Scientist: The target is an AraC-type arabinose-binding/dimerisation domain-containing protein.

Its sequence is: MQREPEWERGQNARTLVKYDDLRVVLTVLKAHARIPDHQTEGRIAIQTIRGHITVRASGRTFSLPTGGLLALDRGVRHDVEAVDDSAFLLTIAWPDKAV

The starting binder, a nanobody numbered sequentially along its chain, is: EVQLVESGGGLVQPGRSLTLSCAASGFTVSNFNMGWYRQAPGKQRELVAAIISSYTYYADSVKGRFTISRDNAKNSIYLQMNSLRPEDTALYYCARDDGPLFTKDPDYWGQGTQVTVSS

Backbone model:
């Protein structure tokens, strides 16, 4: 895991898989840590593998306990907040880059 | 089409300053994780500084000397590099990371601008 000189945000991420059209990122959050609102041009799937996160997107709040899965279409802005110490997988797919 | 164009590199003496600029097109910089990376000869590319929303990150080797900033009106990010050292010599890249946090694996980058710090 990369060094975290600003660990007060309680977050870290590591890319597990990276192709031109597909990326899988493991993200670890301490309880109450937040990933600020942002977007991507790919489709994403978020799956909680440990703990419990909430995802805000499209004016809605989605609760994702361990095993919970949420898919968001291209360009949908979202943020993530950990309820508990949590880990989730983010899969990004870019359909326009597929071979 | 996402494009990132770096400028502002050059040859400078140790202790001097440079400002790198990155003009983005095809997207709005404030909506994405943006960063500066560098690659010295024979080394792996490393994250130098990053900005998303109101958060910034700096590598330990540049903290206190380098400042990343964003100008939304010009759709650009900048790297102010002060107190330059020979070990800062590298090809500097502007990049966009579509991941959830700052990572070393951005999804888009520019061609880079060379910074050389030597007597």
């Amino acid at each position: 895991m990369q060094r975290e000189p600003e660990w007060e945000r309680g977050q870290n991420a590591r890319t597990l898989v990276k192709y031109d059209d597909l990326r899988v990122v493991l993200t670890v959050l301490k309880a109450h840590a937040r990933i600020p609102d942002h977007q991507t041009e790919g489709r994403i799937a978020i799956q909680t593998i440990r703990g419990h996160i909430t995802v805000r997107a499209s004016g809605r709040t989605f609760s994702l306990p361990t095993g919970g899965l949420l898919a968001l279409d291209r360009g949908v802005r979202h943020d993530v907040e950990a309820v508990d110490d949590s880990a989730f997988l983010l899969t990004i797919a870019w359909p326009d880059k597929a071979v | 089409e996402v494009q990132l164009v770096e400028s502002g590199g050059g040859l400078v003496q140790p202790g001097r300053s440079l400002t790198l600029s990155c003009a983005a097109s095809g997207f709005t910089v404030s909506n994405f994780n943006m960063g500066w990376y560098r690659q010295a000869p024979g080394k792996q590319r490393e994250l130098v500084a990053a900005i998303i929303s109101s958060y910034t990150y700096y590598a330990d080797s540049v903290k206190g000397r380098f400042t990343i900033s964003r100008d939304n009106a010009k759709n650009s990010i900048y790297l102010q590099m002060n107190s330059l050292r020979p070990e800062d010599t590298a090809l500097y890249y502007c990049a966009r990371d579509d991941g959830p946090l700052f990572t070393k694996d951005p999804d888009y980058w520019g061609q880079g601008t060379q910074v050389t710090v030597s007597s």

Colleague: All the structures and binding outcomes here are computed predictions, and none has been measured.

Scientist: In the binder's CDR3, Leu101 rests against target Gln11, Asn12, Ala13 and Ile35, while Asp107 forms salt bridges with target Lys18 and Arg23. What does Leu101Phe+Asp107Leu do to binding?

Colleague: Predicted binding becomes much weaker, with no reliable placement on the target. Leucine cannot make those salt bridges, and phenylalanine may crowd its site, so either could be responsible.

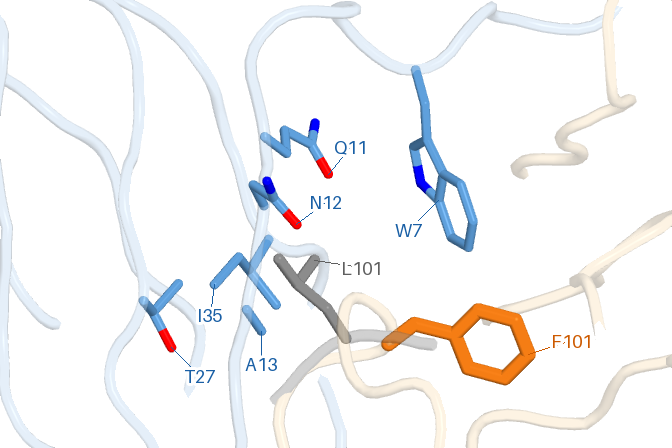
Leu101Phe, with the old side chain gray, the new one orange, and target residues including Gln11, Ala13 and Ile35 blue. Throughout, dashed lines are the polar contacts of just the one model drawn; the text counts only contacts that most of the models share.

Scientist: Ile52 in CDR2 contacts target Pro36, and Gly99 in CDR3 only grazes target Arg23, His38, Leu90 and Ile92. Does Ile52Leu+Gly99Pro reduce affinity?

Colleague: No, predicted affinity seems steady, so the starting binder remains the current lead. Leu52 adds target Trp7 and His38, and Pro99 lies against target Val25, Leu90 and Ile92. Binder Pro100 loses target Leu90, but the contacts don't clearly explain why the gains bring no benefit.

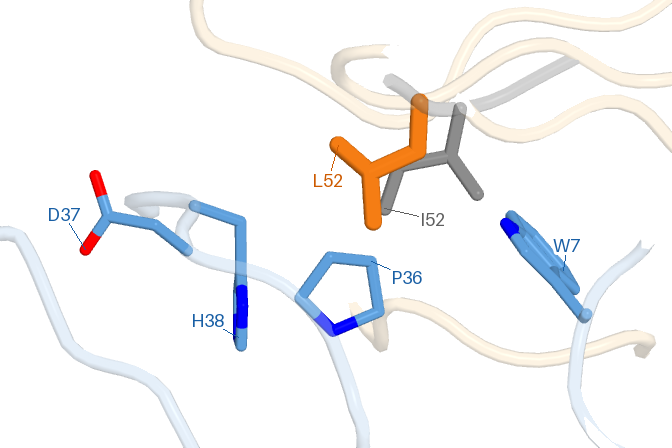
Ile52Leu beside target Trp7, Pro36, Asp37 and His38.

Scientist: Tyr55 in CDR2 leans on target Pro36. Is Tyr55Glu+Leu101Phe+Asp107Leu, which repeats the earlier CDR3 pair, predicted to improve on the current lead?

Colleague: No, it is a large step backward, and no dependable pose emerges. The repeated pair is the likely cause, since it does badly without Glu55 too.

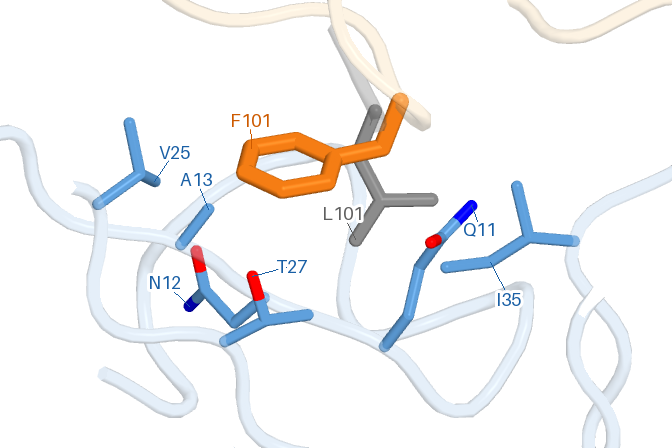
Leu101Phe among target Gln11, Asn12, Ala13, Val25, Thr27 and Ile35.

Scientist: Take binder Ile52 again, on target Pro36, and Gly99, near target Leu90 and Ile92. True or false: Ile52Trp+Gly99Glu strengthens binding.

Colleague: False; modelled binding gets weaker, and the pose is uncertain. Glutamate may bury a charge beside hydrophobic side chains, or tryptophan may be too bulky.

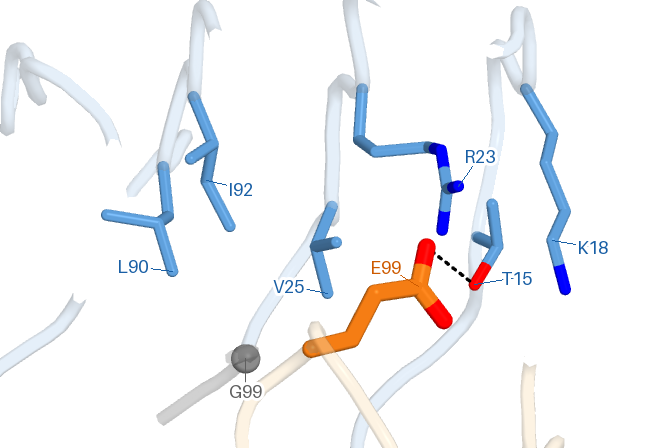
Gly99Glu with target residues including Arg23, Val25, Leu90 and Ile92.

Scientist: Binder Tyr55 touches target Pro36, whereas Phe102 in CDR3 has no consistent partner. Does Tyr55Asp+Phe102Leu reduce affinity?

Colleague: No, it raises predicted affinity, and this design becomes the current lead. Asp55 only brushes target Pro36, Leu102 has no lasting contact, and binder Pro100 gains target Thr27. Shedding two aromatic rings might let the loops settle better, though the contacts explain little.

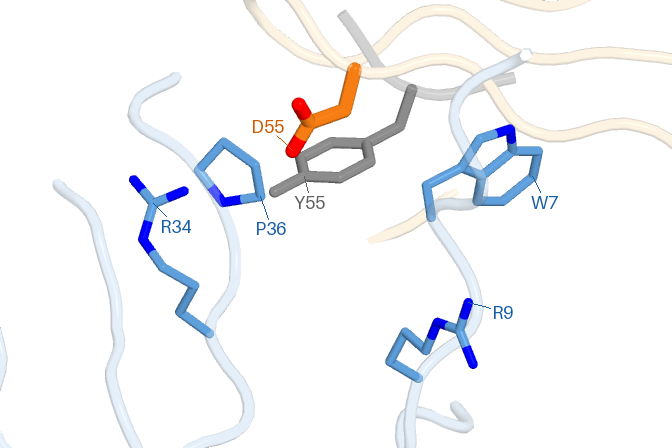
Tyr55Asp near target Trp7, Arg9, Arg34 and Pro36.

Scientist: In this lead, Tyr57 of CDR2 lies against target Trp7 and Glu8 and hydrogen-bonds to the latter. Binder Gly99 still skims target Leu90 and Ile92. How do you assess Tyr57Phe+Gly99Asp?

Colleague: Computed affinity decreases sharply, leaving no trustworthy pose. Phenylalanine lacks the hydrogen-bonding hydroxyl, and position 99 again brings an acid to a largely hydrophobic patch. Both could contribute.

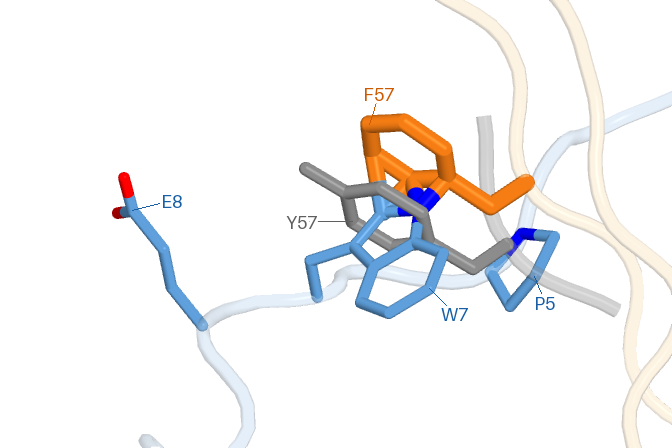
Tyr57Phe beside target Pro5, Trp7 and Glu8.

Scientist: Ser30 in CDR1 just reaches target Arg77, and the backbone of Pro106 in CDR3 hydrogen-bonds to target Lys18. What follows from Ser30Ala+Pro106Leu?

Colleague: Binding is expected to become much weaker, and the binder cannot be placed with confidence. Proline restricts the backbone, so it may hold CDR3 in shape, though its effect isn't separated from that of Ser30Ala.

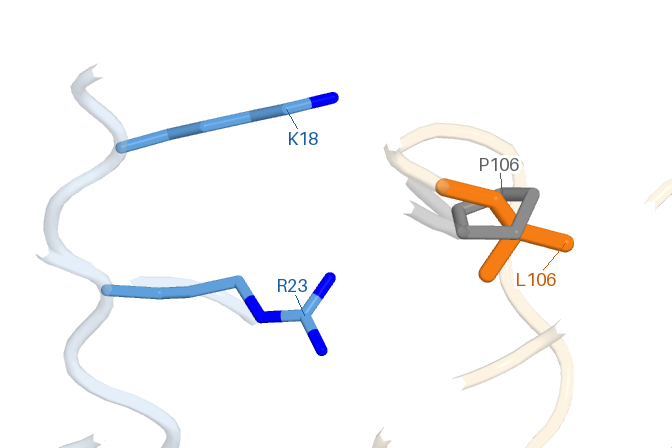
Pro106Leu with target Lys18 and Arg23.

Scientist: In CDR2, Ala50 and Tyr57 both touch target Trp7, and Tyr57 also bonds to target Glu8. Does Ala50Asn+Tyr57Ser reduce affinity?

Colleague: Yes, predicted affinity seems to decrease. Neither new residue keeps a stable contact, the binder shifts, and target His38 trades binder Asn33 for Ile52. These small polar side chains probably cover the target's tryptophan poorly.

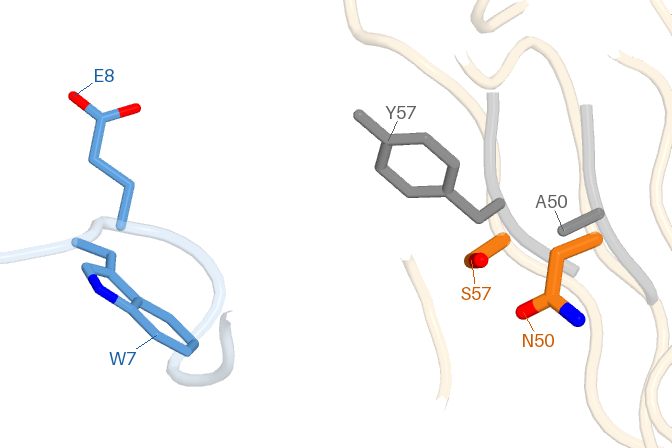
Ala50Asn+Tyr57Ser with target Trp7 and Glu8.

Scientist: Binder Asp97 pairs with target Arg23, Asp107 with target Lys18 and Arg23, and Tyr57 sits on target Trp7 and Glu8. Is Tyr57Leu+Asp97Trp+Asp107Glu a predicted improvement?

Colleague: No, it falls far behind, without a credible pose. Tryptophan removes a charge partner for target Arg23, glutamate keeps its charge but reaches farther, and leucine gives up a ring and hydroxyl. Any of these might spoil the fit.

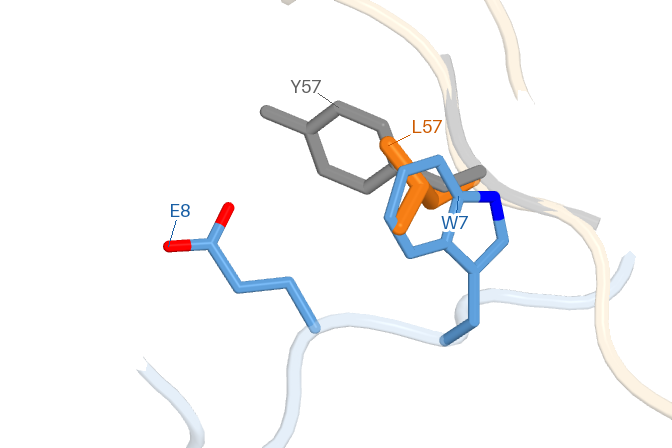
Tyr57Leu, with the variant laid onto the earlier design's pose, beside target Trp7 and Glu8.

Scientist: In CDR2, Ile52 now touches target Trp7 and Pro36, and Ser53 meets the same proline. True or false: Ile52Leu+Ser53Gly strengthens binding.

Colleague: True, predicted binding improves, and both mutations join the current lead. Leu52 keeps the same partners, while Gly53 eases off target Pro36 and binder Asp55 settles against it. Glycine may let the loop bend more comfortably there, but neither mutation is tested alone.

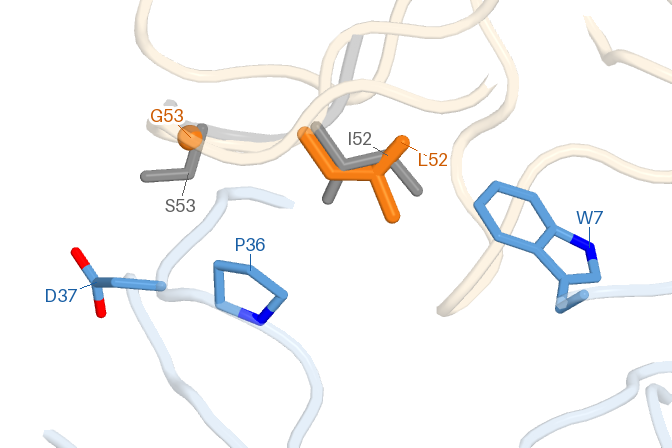
Ile52Leu+Ser53Gly beside target Trp7, Pro36 and Asp37.

Scientist: Asn31 in CDR1 hydrogen-bonds to target Gln39 and Arg77. Binder Leu101 contacts target Trp7, Gln11, Asn12 and Ala13, and Leu102 now meets that tryptophan too. Does Asn31Ser+Leu101Ile+Leu102Met reduce affinity?

Colleague: No, it raises computed affinity, so all three carry forward. Ser31 preserves the hydrogen bonds, Ile101 adds target Thr27 and Ile35, and Met102 only grazes target Pro5 and Trp7. Binder Leu52 and Tyr57 gain target His38 and Glu6, respectively, while Pro100 loses target Val25. Isoleucine's branching may suit its site, although the credit belongs to the set.

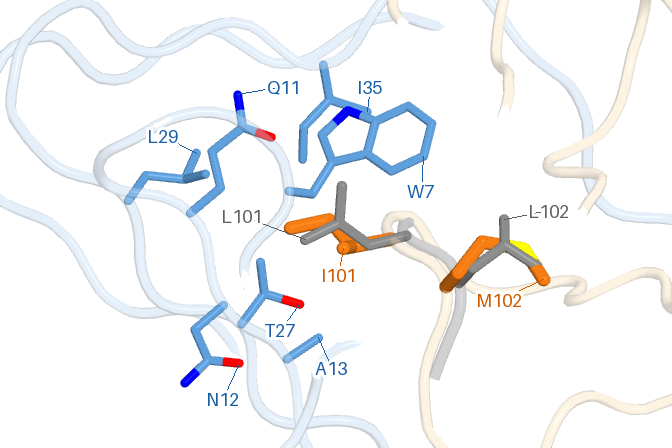
Leu101Ile+Leu102Met with target residues including Trp7, Ala13, Thr27 and Ile35.

Scientist: Phe32 in CDR1 lies along target Gln39, Thr40 and Glu41, and Tyr108 in CDR3 touches and hydrogen-bonds to target Lys97. Evaluate Phe32Leu+Tyr108Pro.

Colleague: Predicted affinity decreases greatly, and the binding position is unresolved. Both rings probably supply useful flat contact surfaces, and proline could also distort the end of CDR3.

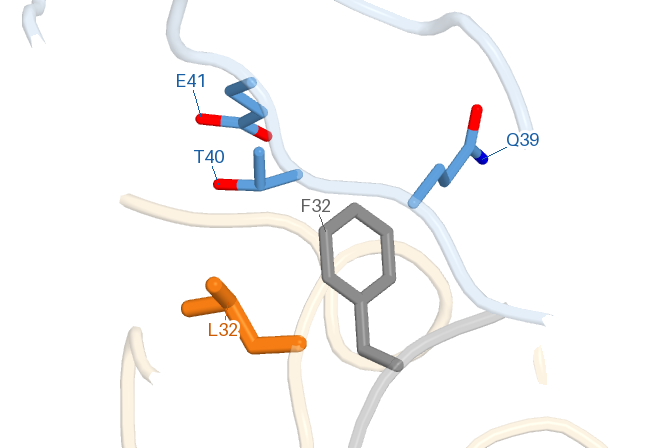
Phe32Leu alongside target Gln39, Thr40 and Glu41.

Scientist: Binder Tyr57 now covers target Pro5, Glu6 and Trp7, while Asp98 in CDR3 hydrogen-bonds to target Thr40 and Trp94. What consequence does Tyr57Arg+Asp98Leu have?

Colleague: Modelled binding becomes far weaker, with no convincing arrangement of the pair. Leucine's side chain cannot accept a hydrogen bond, and flexible, charged arginine may replace the tyrosine ring poorly.

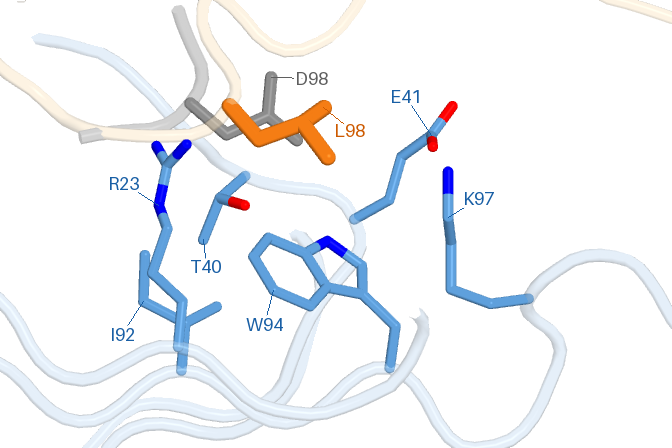
Asp98Leu with target residues including Arg23, Thr40, Glu41 and Trp94.

Scientist: In CDR3, Arg96 forms a salt bridge with target Glu41, and Pro100 nestles among target Thr27, Ile35, Phe88 and Leu90. Does Arg96Glu+Pro100Tyr reduce affinity?

Colleague: Yes, predicted affinity seems to drop steeply, and the pose is too doubtful to read contacts from. Glu96 would presumably repel target Glu41, and tyrosine may overfill the proline's pocket.

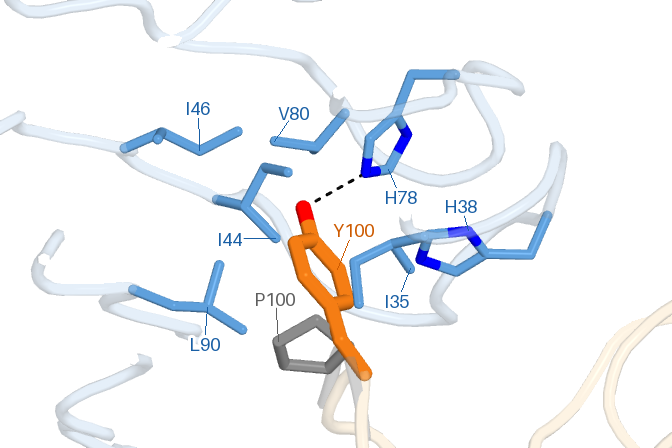
Pro100Tyr among target residues including Ile35, His38, Ile44 and Leu90.

Scientist: Binder Leu52 touches target Pro36 and His38, and Asp107 bridges target Lys18 and Arg23 while resting on Trp94. Is Leu52Ile+Asp107Lys expected to beat the current lead?

Colleague: No, it is a large step backward. Ile52 keeps only target Pro36. Lys107 still meets target Trp94 and bonds to the backbone of target Asp20, but both salt bridges vanish, as does the one from binder Asp97 to target Arg23. Binder Asp98 also ends up near the like-charged target Glu41. Reversing a charge beside a positive patch is probably the main cost, though it isn't isolated.

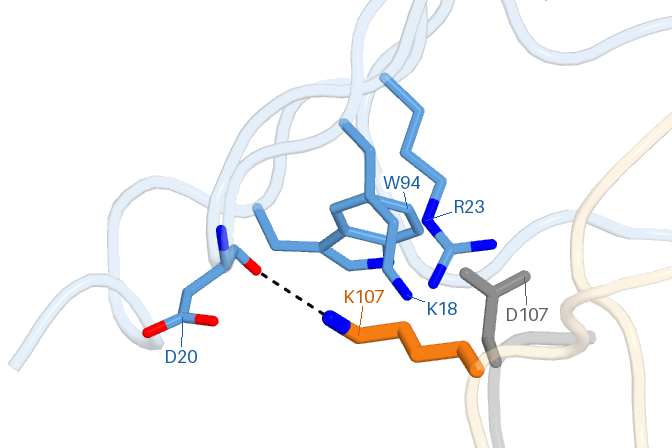
Asp107Lys with target Lys18, Asp20, Arg23 and Trp94.

Scientist: Binder Phe32 lines target Gln39 to Glu41, Tyr57 covers target Pro5 to Trp7, and Arg96 pairs with target Glu41. True or false: Phe32Met+Tyr57Met+Arg96Ala strengthens binding.

Colleague: False; predicted binding gets much weaker, and no clear pose remains. Losing two rings and a salt bridge together likely removes too much support.

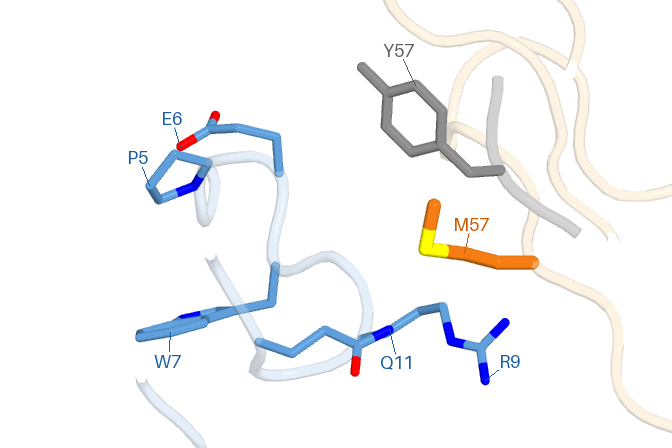
Tyr57Met near target Pro5, Glu6, Trp7, Arg9 and Gln11.

Scientist: Which design is best overall?

Colleague: The one carrying Asn31Ser+Ile52Leu+Ser53Gly+Tyr55Asp+Leu101Ile+Phe102Met. It is predicted to bind far better than the start, with moderate confidence in its interface.

Its sequence is: EVQLVESGGGLVQPGRSLTLSCAASGFTVSSFNMGWYRQAPGKQRELVAAILGSDTYYADSVKGRFTISRDNAKNSIYLQMNSLRPEDTALYYCARDDGPIMTKDPDYWGQGTQVTVSS

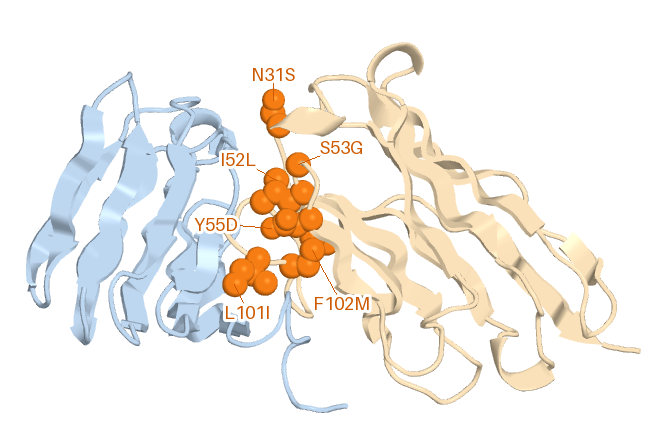
The whole final complex, with the target pale blue, the binder pale orange, and side chains that differ from the start as orange spheres.

Scientist: What does this target want from a binder?

Colleague: The predictions favor a CDR3 that matches the target's charges: Asp97 and Asp107 against target Arg23, Asp107 also against target Lys18, and Arg96 against target Glu41, with Asp98 hydrogen-bonding to target Trp94. At the loop's tip they favor compact hydrophobic residues, with Pro100 by target Phe88 and Leu90, and Ile101 by target Ala13, Thr27 and Ile35.

Around that, they favor aromatic rings at binder positions 32, 57 and 108, facing target Gln39 to Glu41, Pro5 to Trp7, and Lys97, respectively. A small polar Ser31 suffices for target Gln39 and Arg77, and a CDR2 with Leu52, Gly53 and Asp55 suits the surface around target Pro36.

They disfavor designs that disturb the salt bridges, put an acid at binder position 99, place large rings at 100 or 101, or give up Pro106 or those three aromatics. Since every design changes several residues, each single-position preference remains an inference.